# Designing an antibody Fv against ribosomal protein uL22

The target was the bacterial large ribosomal subunit protein uL22.

Target sequence: MEAKAIAKGLRLSPIRARLVADMIRGKSVQEALTILNNVNNKSARLTKKVLDSAIANAVNNNGADAATLYVKEARVDAGPVMKRHFFDSRSHIGHRDHRTSHIVIVVATKN

Starting Fv, numbered sequentially along each chain: VH: QVQLVQSGAEVKKPGASVKVSCKAFGYTFTDNDIHWVRQAPGQGLEWVGWIDPEDGETNYAQKFQGRVTMTRDTSISTAYMELSRLRSDDTAVYYCARNDDDRDALDIWGQGTMVTVSS VL: DIQMTQSPSSVSASVGDRVTIACRASESILFVLNWYQQRPGKAPQLLIYAASNLQSGVPSRFSGSGSGTDFTLTINSLQPEDFATYYCQQVLFNAYTFGGGTKLEIK

Co-folded model of the target and the binder:
């Protein structure tokens, strides 16, 4: 059985998010949560929220025992670059580009 | 001009608390974590913790857990660090710094706030 | 917590010299290491992120290398403004740990 969660349009760099995804792929959900709690950056915090959602989907919707779950898929897709304008009271319009990412987590029971 | 401006120097007695402010200019305050780093006289840098100004989530170094509280006021783009039950070895310059979320690096630093703890 | 050991603790050098500063982590931090410069009486400034990438505005005479546990900062052709203290910082694991610093002094 599998359960999935996706977060779209997150304001973070795909490169950093993929590093975090690589660390948890293939791990049990317990090991993955331990890793994510020990990695101290925004990508890990957002990835943990997605993993928590995937676990909850497996438990609540499919009746899975969380102790039997592992991270089958952890993937980060690039989202659109968000162009952002802000105004300074003393200057012209400033331009800031923000990278976005989609985080996809699939948890499954082992064979 | 992107900058962080900190409150002025403080002199405190042991057992007191201190609250240092850090006001952000020139960028969207809620876009980046704010870190606090201290430096005792003649010593190296020591990480204290961070706050995510968007939702107020914090993470503290274990050494400071239970004595430090980090907060923010998004309406005035200001982060705060409060350290309680001060002791003489808390004497240090306290810096706030912005984390560049793309690079995971402290790219903008405040000028520092000297906190002196003496009898 | 990850221990970050810098060596040497101080170094004396002349303008024009090549200087190498080492930073060692107690366990692998992949490439997730930053370097900062702190001039006397000033706040630190970011030099290098992710082991080898120069921050915008940093002169090309600075370079970083390494991965895993062993990292180096190199300054080619030392300039008068480079006399400062340099800190490494790991930013992969909890308790973003700084090295003890390396003071670079004019000979």
């Amino acid at each position: 059985m599998e359960a999935k969660a996706i977060a779209k349009g997150l304001r973070l760099s795909p490169i950093r998010a993929r590093l975090v995804a690589d660390m948890i792929r293939g791990k049990s959900v317990q090991e993955a949560l331990t890793i994510l709690n020990n990695v101290n950056n925004k990508s890990a915090r957002l990835t943990k929220k997605v993993l928590d959602s995937a676990i909850a989907n497996a438990v609540n919707n499919n009746g899975a025992d969380a102790a039997t779950l592992y991270v089958k898929e952890a993937r980060v897709d690039a989202g659109p670059v968000m162009k952002r304008h802000f105004f300074d009271s003393r200057s012209h319009i400033g331009h800031r580009d923000h990278r976005t990412s989609h985080i996809v987590i699939v948890v499954a029971t082992k064979n | 001009q992107v900058q962080l401006v900190q409150s002025g120097a403080e002199v405190k007695k042991p057992g007191a608390s201190v609250k240092v402010s850090c006001k952000a200019f020139g960028y969207t305050f809620t876009d980046n974590d704010i870190h606090w780093v201290r430096q005792a006289p003649g010593q190296g840098l020591e990480w204290v913790g961070w706050i995510d100004p968007e939702d107020g989530e914090t993470n503290y170094a274990q050494k400071f857990q239970g004595r430090v509280t980090m907060t923010r006021d998004t309406s005035i783009s200001t982060a705060y660090m409060e350290l309680s039950r001060l002791r003489s070895d808390d004497t240090a310059v306290y810096y706030c710094a912005r984390n560049d979320d793309d690079r995971d690096a402290l790219d903008i630093w405040g000028q520092g706030t000297m906190v002196t703890v003496s009898s | 917590d990850i221990q970050m050991t810098q060596s040497p603790s101080s170094v004396s050098a002349s303008v024009g010299d090549r200087v190498t500063i080492a930073c060692r982590a107690s366990e692998s931090i992949l490439f997730v290491l930053n370097w900062y410069q702190q001039r006397p009486g000033k706040a630190p400034q970011l030099l290098i992120y992710a082991a080898s990438n120069l921050q915008s505005g940093v002169p090309s005479r600075f370079s970083g290398s390494g991965s895993g546990t062993d990292f180096t900062l190199t300054i080619n052709s030392l300039q008068p403004e480079d006399f400062a203290t340099y800190y490494c910082q790991q930013v992969l694991f909890n308790a973003y740990t700084f090295g003890g610093g390396t003071k670079l002094e004019i000979k």

All structures and binding effects here were predicted by computation, and none was measured in an experiment.

## The heavy-chain loops and CDR-L3

The first candidate, heavy-chain Asp33 to Glu with heavy-chain Asp104 to Gln, was predicted to be a weaker binder than the starting design, which served as the reference. It lengthened an acid in CDR-H1 and neutralized one in CDR-H3. Neither design could be placed reliably on the target, so contacts could not explain the difference.

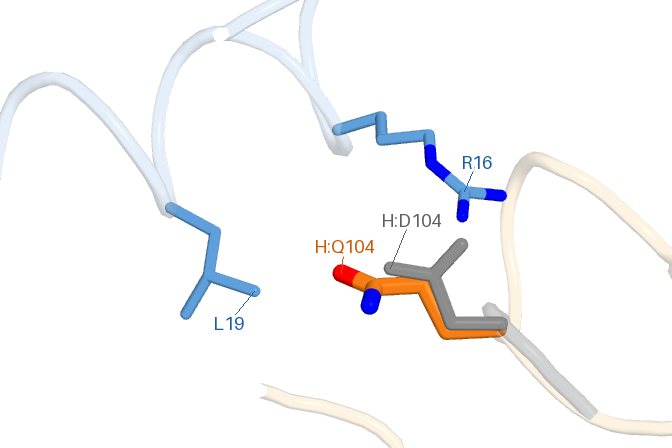
Heavy-chain Asp104 to Gln, with the old binder overlaid on the new pose, the old side chain in gray, the new in orange, and target Arg16 and Leu19 in blue. Each close-up shows one of several predicted models, with close polar atoms joined by dashes; the description keeps to bonds found in a majority of the models.

With heavy-chain Trp50 to His and Asp104 to Tyr, predicted binding worsened. A smaller ring in CDR-H2 and an added ring in CDR-H3 left the binding position uncertain.

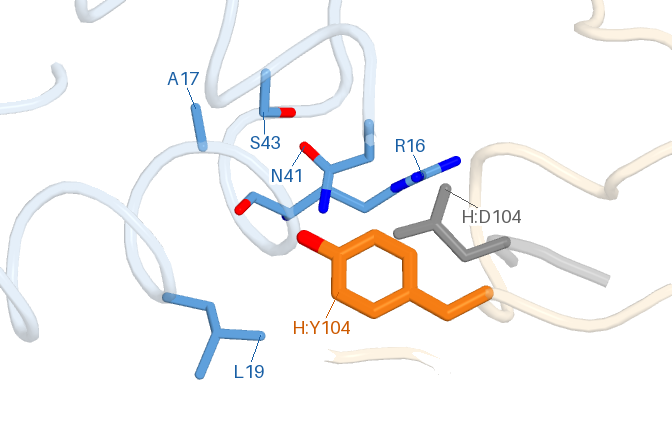
Heavy-chain Asp104 to Tyr, with target Arg16, Leu19 and Asn41.

Once heavy-chain Gly26 to Ser and Asp52 to Arg were made, the modelled interaction was undermined. Reversing a CDR-H2 charge may have suited this basic target poorly, though there was no dependable pose to confirm it.

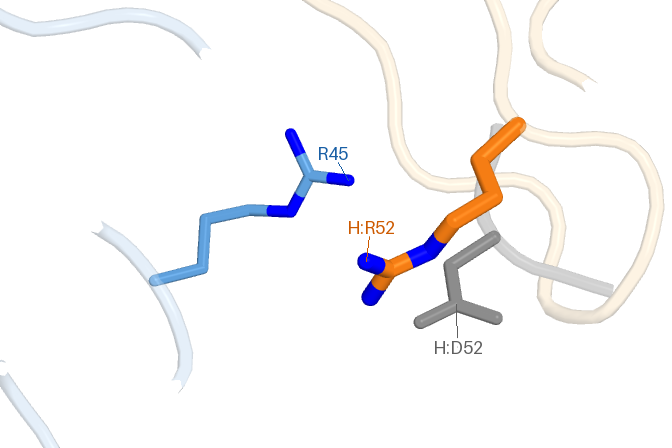
Heavy-chain Asp52 to Arg, with target Arg45.

The candidate carrying heavy-chain Gly26 to Trp and Asp104 to Gln was a weaker predicted binder than the reference. Adding bulk to CDR-H1 while removing the CDR-H3 charge did not settle the pose.

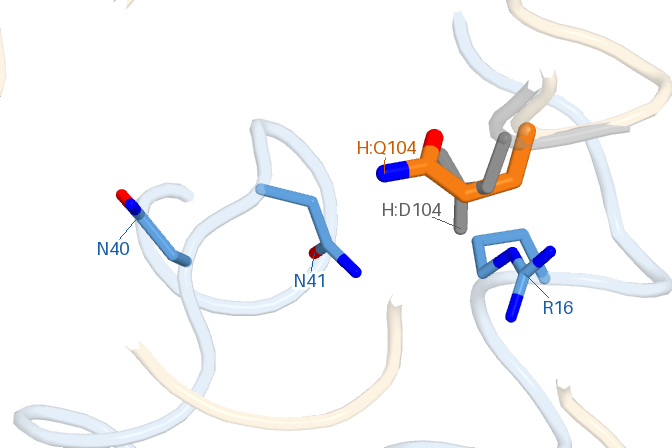
Heavy-chain Asp104 to Gln, with target Arg16, Asn40 and Asn41.

With heavy-chain Arg103 to Lys and light-chain Phe93 to Pro, computed binding declined. Lysine kept the positive charge in CDR-H3 and proline constrained the CDR-L3 backbone, but no trustworthy contacts emerged.

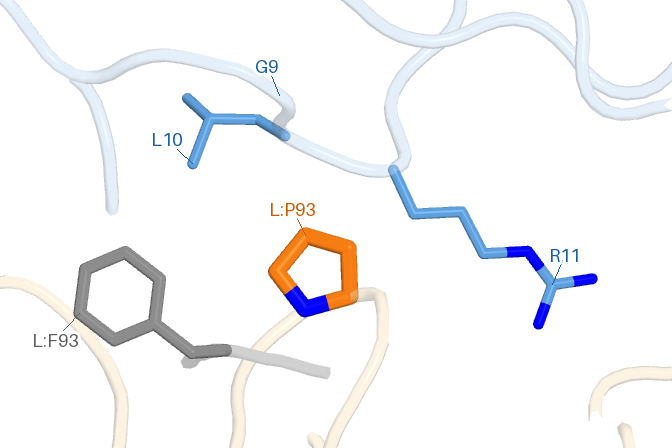
Light-chain Phe93 to Pro, with the old binder overlaid on the new pose beside target Gly9, Leu10 and Arg11.

Making heavy-chain Gly26 to Pro and Asp104 to Ser weakened the predicted interaction, again without a clear pose. Glutamine, tyrosine and serine at position 104 had now all accompanied losses, hinting that the acid was useful.

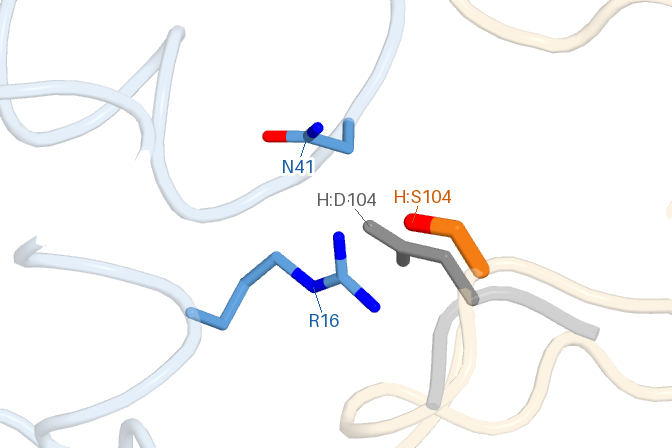
Heavy-chain Asp104 to Ser, with target Arg16 and Asn41.

Heavy-chain Asp102 to Asn with light-chain Ala95 to Phe gave a candidate expected to bind more weakly. It removed another CDR-H3 charge and enlarged a CDR-L3 side chain. Its placement was unresolved, and the starting design remained the reference.

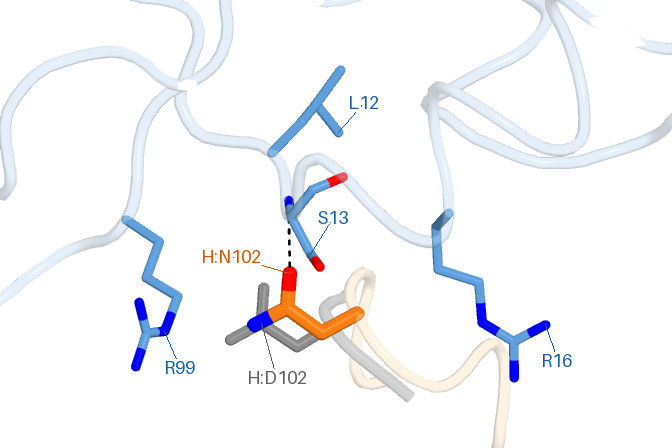
Heavy-chain Asp102 to Asn, with target Ser13, Arg16 and Arg99.

## Around target Arg11

With heavy-chain Asp101 to Tyr and light-chain Phe93 to Ile, predicted binding improved, and this candidate became the reference. The Fv now had a well-defined pose. In CDR-H3, Tyr101 lay against target Arg11, Leu12, Ser13 and His98, hydrogen bonding to that histidine and to the backbone of target Arg99. In CDR-L3, Ile93 rested on target Asn38. Tyrosine's broad ring and polar tip plausibly suited this patch, but either mutation could have driven the gain.

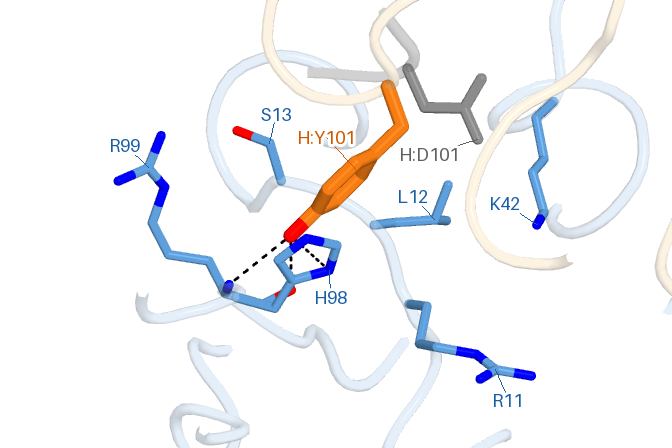
Heavy-chain Asp101 to Tyr, with target Arg11, Leu12, Ser13, His98 and Arg99.

Once heavy-chain Asp31 to Gln and Trp50 to Asp were introduced, the modelled interaction was severely undermined. In the reference, Asp31 formed salt bridges with target Arg11 and Arg84 and touched target His98. Trp50 hydrogen bonded to target Asn40 and packed against both it and target Arg45. Glutamine lacked the charge and aspartate the large ring, which probably explained why the pose became uncertain.

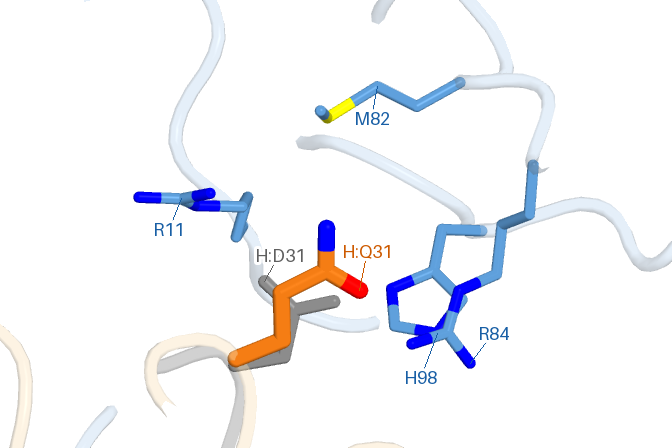
Heavy-chain Asp31 to Gln, overlaid on the reference pose with target Arg11, Arg84 and His98.

The candidate with heavy-chain Glu54 to Lys and Asp104 to Asn was predicted to be a far weaker binder. Glu54 in CDR-H2 had formed salt bridges with target Arg11 and Lys42, whereas Asp104 had only grazed target Arg16 and Asn41. No reliable pose survived. Lysine likely turned attraction into repulsion, although losing the second acid may also have mattered.

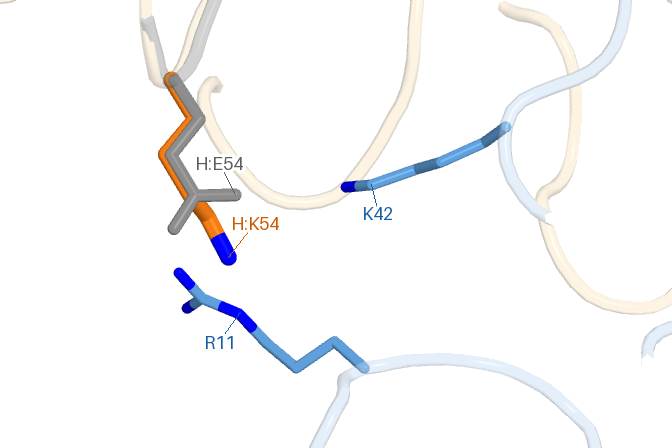
Heavy-chain Glu54 to Lys, overlaid on the reference pose with target Arg11 and Lys42.

## Around target Asn40 and Arg45

With heavy-chain Glu57 to Lys and light-chain Tyr96 to Trp, predicted binding improved greatly, and both mutations joined the reference. In CDR-H2, Lys57 packed against target Arg45, which the glutamate had hardly reached. In CDR-L3, Trp96 kept the tyrosine's packing against target Asn40 and its hydrogen bond to that residue's backbone. Elsewhere, heavy-chain Asp104 gained a salt bridge with target Arg16, while heavy-chain Trp50 lost its packing against target Asn40.

Charge alone would have argued against lysine beside arginine. The new side chains may have let the loops seat better, but the contacts did not reveal which mutation mattered more.

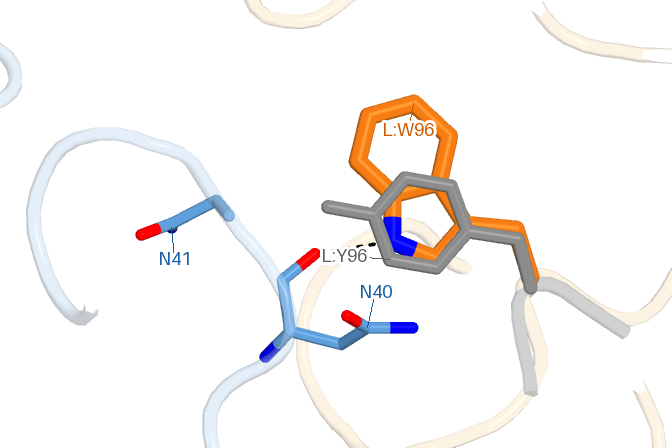
Light-chain Tyr96 to Trp, with target Asn40 and Asn41.

Making light-chain Val32 to Ala and Ala95 to Pro sharply weakened the computed interaction. Val32 in CDR-L1 had only brushed target Arg16 and Leu19, as Ala95 had target Asn40, and neither replacement kept a persistent contact. The effects spread further: light-chain Leu92 and Ile93 lost their packing against target Val39, as did heavy-chain Lys57 against target Arg45. New contacts from light-chain Leu30 to target Leu19 and light-chain Asn94 to target Asn40 did not compensate. The original residues may have helped position their neighbours.

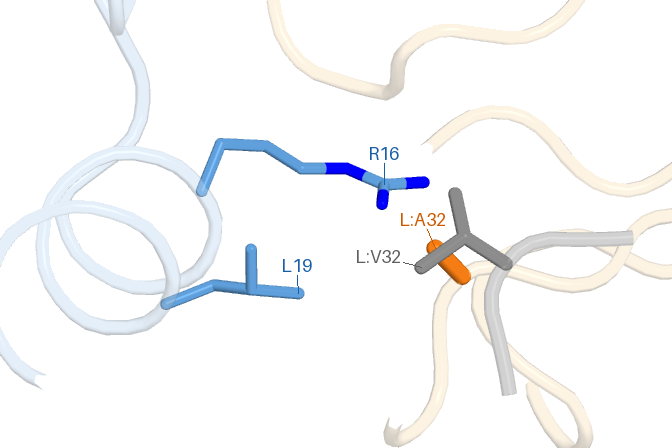
Light-chain Val32 to Ala, with target Arg16 and Leu19.

## The CDR3 loops and their neighbours

The candidate with heavy-chain Tyr101 to Leu and Arg103 to Tyr was predicted to bind about as well as the reference, and was not adopted. By this stage Tyr101 only skimmed target Arg11, Ser13 and Arg16, and leucine skimmed just the serine. Either residue at 103 made only marginal contact with target Arg16. Heavy-chain Asp31 also lost its packing against target His98. Both mutated positions seemed peripheral in this pose, despite the tyrosine's earlier hydrogen bonds.

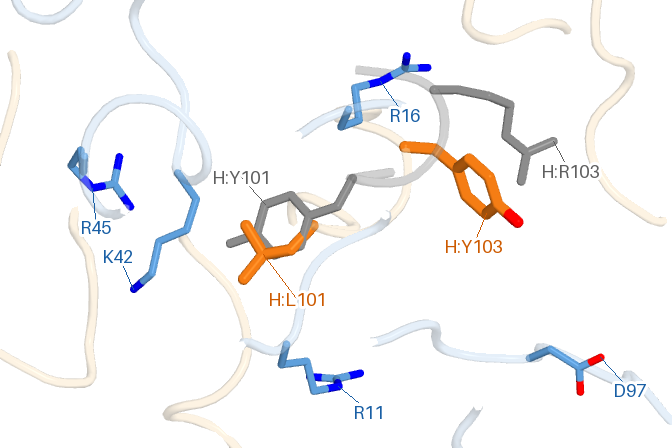
Heavy-chain Tyr101 to Leu and Arg103 to Tyr, with target Arg11, Arg16, Lys42, Arg45 and Asp97.

With light-chain Leu92 to Met and Asn94 to Ile, modelled binding fell steeply. Leu92 had sat against target Val39, and its backbone had hydrogen bonded to that of target Asn40. The backbone of Asn94 had bonded to target Asn40 and the backbone of target Asn38. The candidate could no longer be placed with confidence, perhaps because the new side chains disturbed the loop shape those bonds needed.

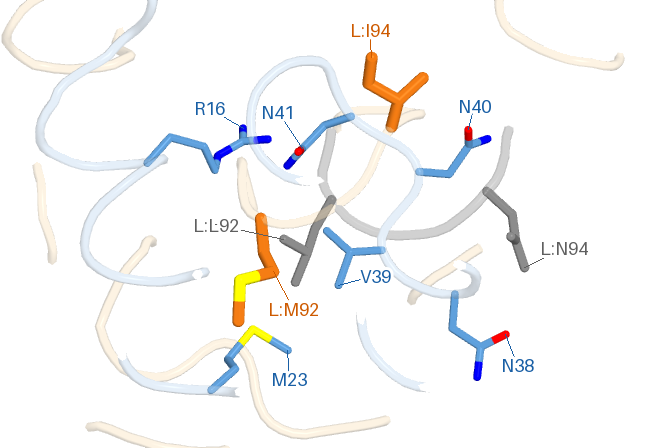
Light-chain Leu92 to Met and Asn94 to Ile, with target Asn38, Val39 and Asn40.

Once heavy-chain Asp52 to Thr and Asp104 to Asn were made, the predicted interaction was badly undermined. Asp52 had formed a salt bridge with target Arg45, and Asp104 with target Arg16. The similarly sized but neutral replacements gave no dependable pose, suggesting that charge mattered at one or both sites.

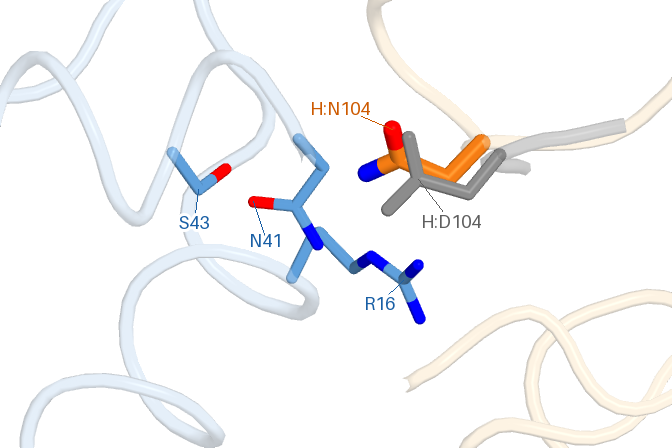
Heavy-chain Asp104 to Asn, with target Arg16, Asn41 and Ser43.

## The whole interface

The best design carried heavy-chain Glu57 to Lys and Asp101 to Tyr, plus light-chain Phe93 to Ile and Tyr96 to Trp. It had a confidently modelled interface and was predicted to bind far better than the start.

Final sequence: VH: QVQLVQSGAEVKKPGASVKVSCKAFGYTFTDNDIHWVRQAPGQGLEWVGWIDPEDGKTNYAQKFQGRVTMTRDTSISTAYMELSRLRSDDTAVYYCARNDYDRDALDIWGQGTMVTVSS VL: DIQMTQSPSSVSASVGDRVTIACRASESILFVLNWYQQRPGKAPQLLIYAASNLQSGVPSRFSGSGSGTDFTLTINSLQPEDFATYYCQQVLINAWTFGGGTKLEIK

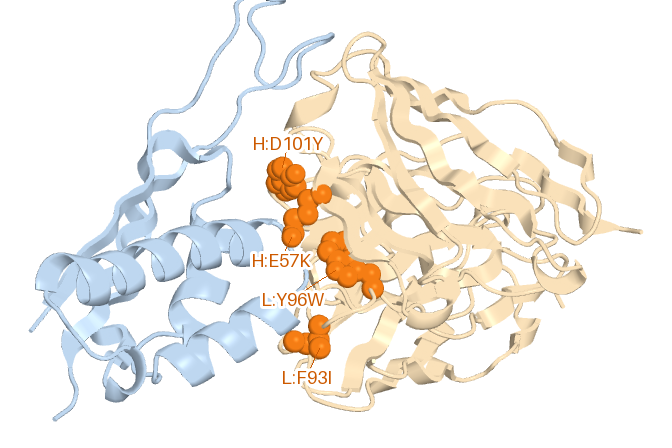
The final complex, with the target in pale blue, the binder in pale orange and side chains that differ from the start as orange spheres.

The predictions favored heavy-chain acids facing the target's basic residues: Asp31 for target Arg11, Asp33 and Asp52 for target Arg45, Glu54 for target Lys42, and Asp104 for target Arg16. Placement seemed to matter more than net charge, since both improvements removed an acid elsewhere. Heavy-chain Trp50 and Lys57 supplied a ring and a long side chain against target Arg45, while heavy-chain Trp50 and Asn59 hydrogen bonded to target Asn40.

On the light chain, they favored hydrophobic side chains: Phe31 against target Leu19, Leu92 and Ile93 against target Val39, and Trp96 against target Asn40. Backbone hydrogen bonds from light-chain Leu92 and Asn94 tied CDR-L3 to target Asn38 and Asn40.

Because mutations always came in pairs, individual roles remained inferences. Taken together, the predictions argued against neutralizing or reversing the salt-bridging acids, shrinking heavy-chain Trp50, or disturbing the light-chain loops, even at positions that scarcely met the target.